A binder for this thioredoxin domain-containing protein from flowering plants (Mesangiospermae) has to fit two kinds of surface at once. One is a helix rich in aliphatic and aromatic side chains. The other is formed largely by loops, where nonpolar groups lie among charges and exposed backbone.

The target sequence is: MRMGNIFTSLCFLSKLWSTNDDDDDDDDSCCHVNFSGGNVTLITTKESWEQKIEEARKDNKIVIANFSASWCRPCKMIAPFYCELSEKQPSLRFLVVDVDELSDLSSSWEVKATPTFFFIKDGKKFDSLLGANKTELENKITTIIDSKTPCQP

The starting design, a minibinder of 92 residues, is: SIIKKMRMYAKILEKTADLIEELNSKEAEKAFYKAAEKAHNKLDKLYEKIESEDFLILTYELYMLIKKGDGNFGEIKEVLEDISEFLRKAAQ

Modelled complex:
Amino acid sequence: MRMGNIFTSLCFLSKLWSTNDDDDDDDDSCCHVNFSGGNVTLITTKESWEQKIEEARKDNKIVIANFSASWCRPCKMIAPFYCELSEKQPSLRFLVVDVDELSDLSSSWEVKATPTFFFIKDGKKFDSLLGANKTELENKITTIIDSKTPCQP
Amino acid sequence: SIIKKMRMYAKILEKTADLIEELNSKEAEKAFYKAAEKAHNKLDKLYEKIESEDFLILTYELYMLIKKGDGNFGEIKEVLEDISEFLRKAAQ
């Protein structure tokens, strides 16, 4: 047998990656991250992105844009929490963008990892969060809410 | 243990990176991209335990190079080696 040729080596390494440490029996299915719960808008086109940003500008609303990917395990982990936040904070607009479907948009916003959350006012990013940190995400949202409602008449 | 897994992955990453120098056909290149994709998927899961922004950026860079797929093996080799070094340091 021709041991040591490139294909045998690649097959062996591929098997090492595939076996033995796949013991997380959590939801390992190849499913899309589900954002249909809550008040989250899935953005699938550049036109929809531009429309939602303009709508938020007209309504004087801050947008949270979650740049995500269907294969991304940290994105899957934080998705239920993101949806929950969208229901708790109807004063904000919650979007999700798939970096693989909108790659030019993601590149222009300099996405370096998923998930990345951008906080946008008047079409301009004023804050961001890289990674799936629930505590930091909630803290940034709380800061925004506290700064927008100082006193009611 | 997470430490043993990080050491094992660092070794496998180094071996994967070294194979780049032996790629000699389009079929070998396609097979290499598939192996690199499996590596990325495992590293993405490992993030659950490491929770480092630097690690996440490195693994995302690997994904983007694999997706681009334009014969960029030098860049992939460098990123694989960077991830391996990160894991070795984290496992100390």

The binder's first helix and the early part of its second lie against the target's nonpolar helix, while the rest of the second helix and the third reach the loop region. All structures and outcomes here are computed, with binding predicted from a model's assessment of the interface rather than measured. Each mutant is compared with its parent, the best design up to that point.

Lys67, on the binder's third helix, forms a salt bridge with Asp100 of the target, and K67L replaces it with leucine. Predicted affinity decreases sharply. The model cannot place the mutant reliably, so there are no new contacts to interpret. Leucine offers nothing to a carboxylate, which suggests that the charge pair helps to hold the binder in position.

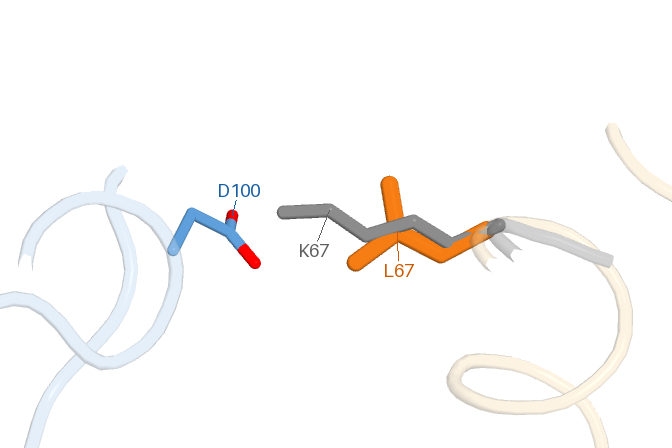
K67L is laid onto the parent's pose beside target Asp100, with the old side chain in gray, the new one in orange and the target in blue. These views use one predicted model apiece and draw its polar contacts as dashes; some don't hold up in repeat predictions, and the text doesn't count them.

The substitution I12L exchanges one isomer for another on the first helix, where Ile12 rests against target Leu16 and Trp17. Predicted affinity is essentially unchanged, and the parent stays. Leucine meets the same partners, so this patch seems indifferent to where the side chain branches.

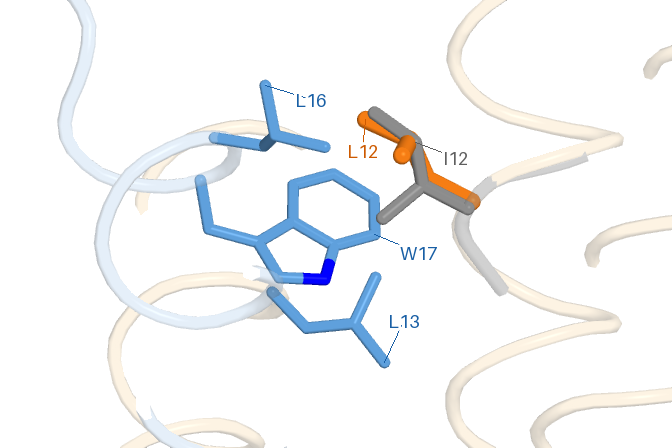
I12L is shown with target Leu13, Leu16 and Trp17.

On the second helix, Glu48 pairs with target Arg73 and lies against both that residue and Met77. E48D shortens it by a methylene group. Predicted affinity increases, and this mutant becomes the parent. Aspartate keeps the salt bridge but leaves Met77, while binder Tyr60 gains a contact with target Thr114. The shorter acid may allow the charge pair to form with the neighboring surfaces better seated.

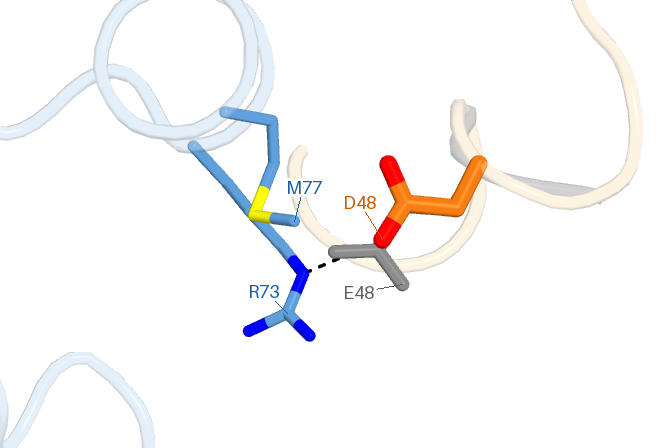
E48D is shown with target Arg73 and Met77.

Ala35, also on the second helix, only grazes target Trp17. When A35L enlarges it, predicted affinity increases, and the leucine is carried forward along with Asp48. The new side chain reaches target Leu13, Ser14 and Trp17, probably filling space that a methyl group leaves open and so burying more nonpolar surface. Elsewhere, binder Tyr9 gains a hydrogen bond to target Asn20, and binder Lys45 a salt bridge to target Asp24.

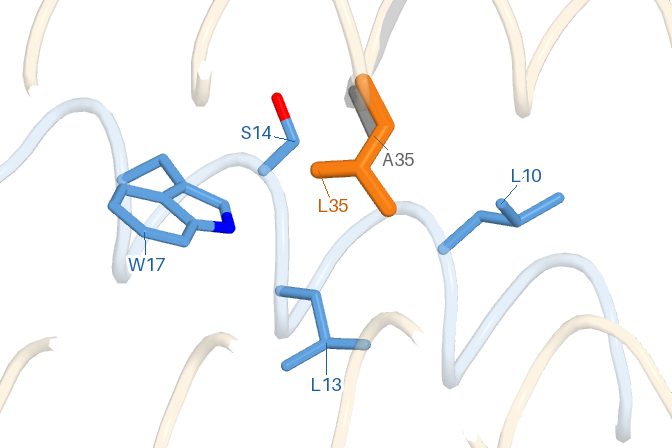
A35L appears among target Leu10, Leu13, Ser14 and Trp17.

H40M puts a flexible thioether in place of the second-helix imidazole that sits against target Trp71. The result is a decrease in predicted affinity, so histidine is retained. Methionine finds no lasting contact with the target. A flat, fairly rigid ring may simply be easier to hold against the indole.

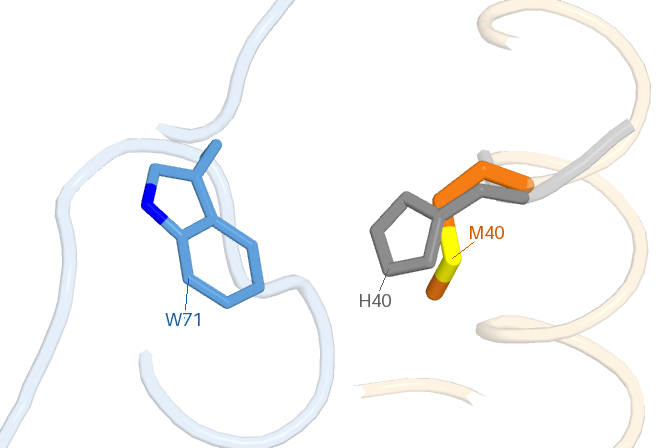
H40M is shown beside target Trp71.

Leu19 of the first helix nestles among target Ile6, Ser9, Leu10 and Leu13, and L19T makes it smaller and more polar. Predicted affinity holds about level, and the substitution is not adopted. Threonine touches only Leu10, but binder Glu22 now meets target Ile6 and binder Leu35 meets target Leu10. These neighbors may make up for the lost packing.

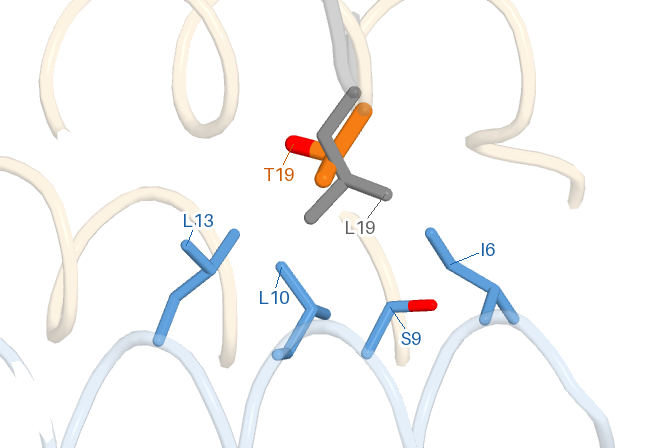
L19T is shown with target Ile6, Ser9, Leu10 and Leu13.

From the third helix, Tyr60 contacts target Trp71 and the loop running from Val111 to Thr114. Y60E trades its ring for a carboxylate. A large decrease in predicted affinity follows, and the model yields no dependable arrangement of the complex. Glutamate presumably cannot cover the same broad surface, and its charge would be costly to remove from water.

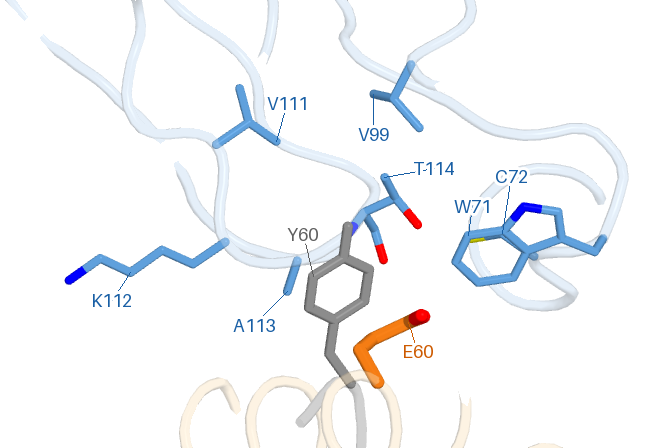
Y60E is shown with target residues including Trp71, Val111, Lys112, Ala113 and Thr114.

One turn along, binder Tyr63 lies against target Trp71 and Asp100 and forms hydrogen bonds with both. Y63F removes its hydroxyl group. Predicted affinity decreases steeply, and the parent stands. Phenylalanine still touches Trp71, but the hydrogen bonds and the Asp100 contact disappear, as do some contacts elsewhere. A wholly nonpolar tip seems a poor neighbor for the target's carboxylate.

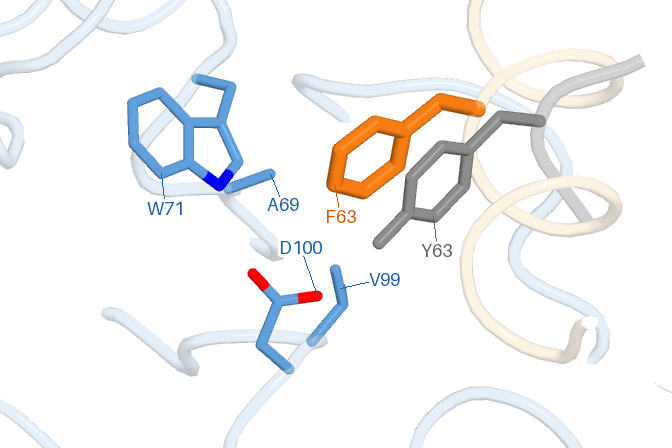
Y63F appears with target Ala69, Trp71, Val99 and Asp100.

The mutant Y9R alters a first-helix tyrosine that leans on target Trp17 and forms a hydrogen bond with Asn20. There is little change in predicted affinity, and tyrosine stays. Arginine gives up the hydrogen bond but remains against Trp17, which suggests that either side chain can cover the indole and that the bond adds little.

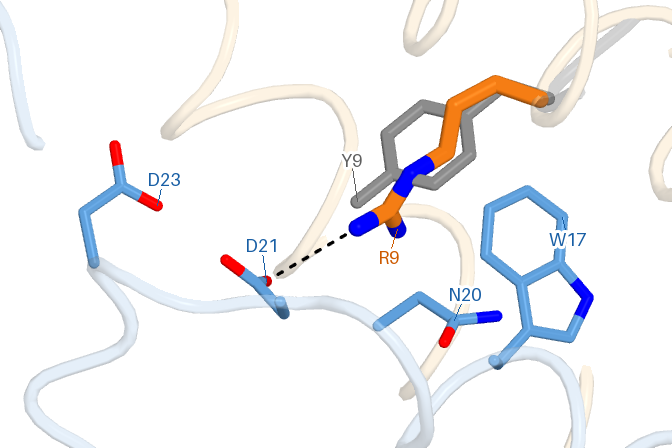
Y9R is shown with target Trp17, Asn20, Asp21 and Asp23.

L35R introduces a charge where binder Leu35 meets target Leu13, Ser14 and Trp17. Predicted affinity decreases, so leucine is kept. Arginine contacts Leu10 and Ser14 instead, and binder Thr16 loses its hydrogen bond to target Trp17. Taken with the earlier alanine, this points to a space best filled by a side chain that is both sizable and nonpolar.

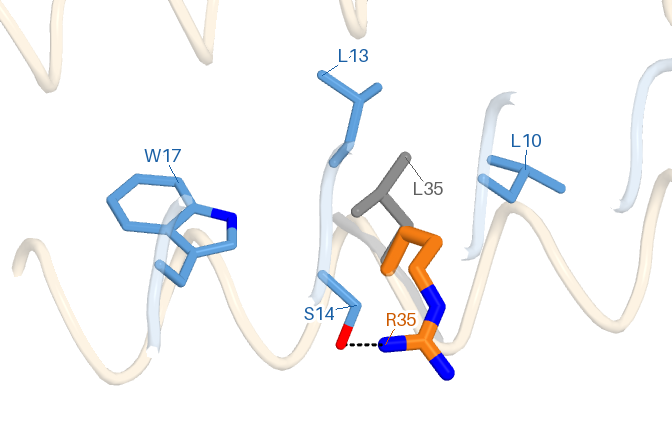
L35R appears among target Leu10, Leu13, Ser14 and Trp17.

Near the start of the second helix, Glu27 touches target Phe7, and E27Y supplies an aromatic ring in its place. The mutant about matches the parent in predicted affinity and is not taken forward. Tyrosine touches the same phenylalanine and gains no other partner, so pairing the rings apparently brings no net advantage.

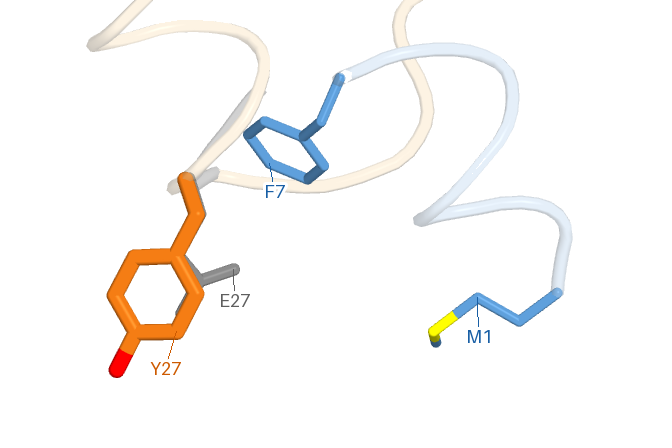
E27Y is shown with target Met1 and Phe7.

Glu53 of the third helix lies against target Leu130. With E53W, which installs a bulky indole, predicted affinity decreases greatly, and glutamate is retained. Tryptophan keeps the Leu130 contact and even adds a hydrogen bond to its backbone, so the local contacts do not explain the result. Binder Tyr9 and Lys45 lose their polar links to the target, which may reflect a shift in seating.

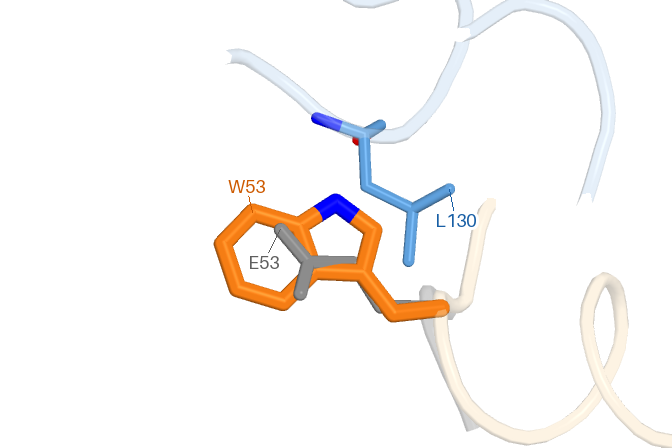
E53W is shown beside target Leu130.

L19Y places a larger, aromatic residue where binder Leu19 contacts target Ile6, Ser9, Leu10 and Leu13. This decreases predicted affinity, and leucine stays. Tyrosine keeps those partners and forms a hydrogen bond to the Ile6 backbone, but binder Lys15 parts from target Leu13, and binder Leu23 from target Ile6. Since the smaller threonine is tolerated, the likely problem is bulk that pushes neighboring residues off the target.

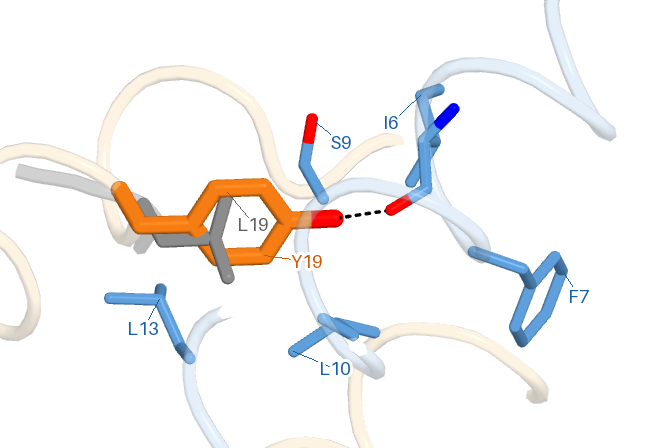
L19Y is shown with target Ile6, Phe7, Ser9, Leu10 and Leu13.

In K67N, a short neutral amide replaces the binder lysine that pairs with target Asp100. Predicted affinity decreases by a wide margin, and no reliable binding geometry emerges. Neither leucine nor asparagine stands in for lysine, so the position probably needs its positive charge, its reach, or both.

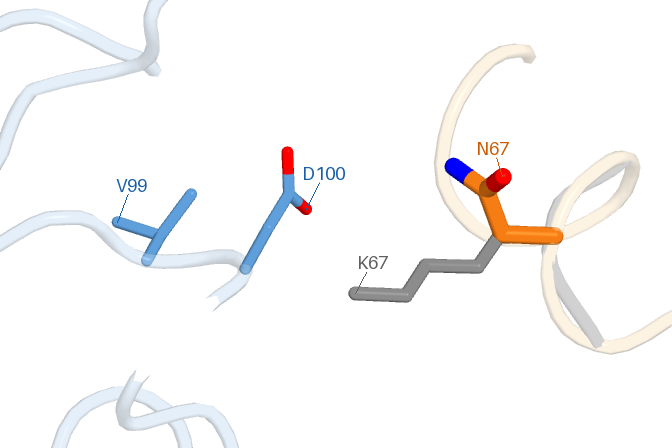
K67N is laid onto the parent's pose beside target Val99 and Asp100.

Y63K substitutes a flexible, positively charged chain for the binder tyrosine that touches and hydrogen bonds to target Trp71 and Asp100. Predicted affinity increases, and the mutant replaces the parent. Lysine lies against Trp71 without keeping the hydrogen bonds. Binder Met64 now meets Trp71 as well, and binder Tyr47 gains a hydrogen bond to the backbone of target Ala132. The tyrosine's own bonds are therefore dispensable. Unlike phenylalanine, lysine has a polar tip that may suit the surroundings of Asp100, although the model shows no salt bridge between them.

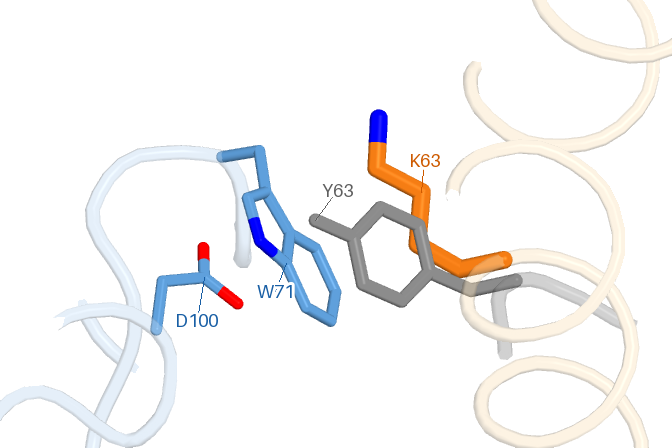
Y63K is shown with target Trp71 and Asp100.

The best design of the series carries E48D, A35L and Y63K. Its predicted affinity is far higher than that of the starting design, and its interface is modelled with confidence.

Its sequence is: SIIKKMRMYAKILEKTADLIEELNSKEAEKAFYKLAEKAHNKLDKLYDKIESEDFLILTYELKMLIKKGDGNFGEIKEVLEDISEFLRKAAQ

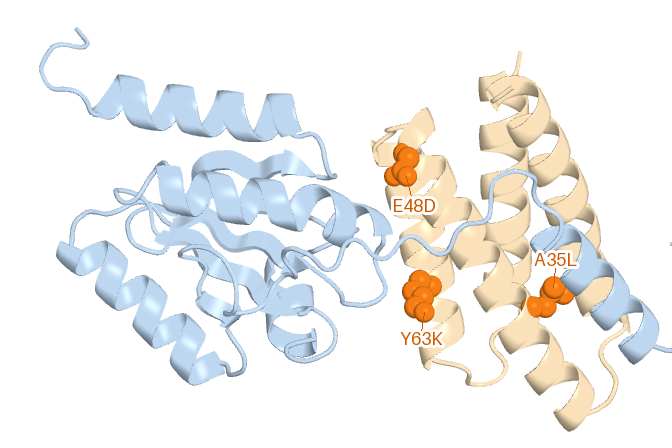
The whole final complex is shown with the target in pale blue, the binder in pale orange and the side chains that differ from the start as orange spheres.

Along the target's nonpolar helix, the predictions favor a snug hydrophobic cover. Binder position 35 does best with leucine, which reaches target Leu13 and Trp17, and less well with alanine or arginine. Position 19 accepts leucine or threonine, but the bulk of tyrosine is best avoided. Positions 9, 12 and 27 tolerate the alternatives tried, each of which preserves the packing against this helix.

Around the loops, the predictions are more demanding. They favor lysine at binder position 67 to pair with target Asp100, an aromatic ring at 60 to span target Trp71 and the loop around Ala113, and histidine over methionine at 40. Position 63 does best with a long side chain that can lie on Trp71 and ends in a polar group, preferably lysine, while 48 does best with a short acid facing target Arg73. The changes to avoid most, judging by the predicted losses, are removing the charge at 67, placing an acid at 60, leaving a purely nonpolar ring at 63 and exchanging the glutamate at 53 for tryptophan.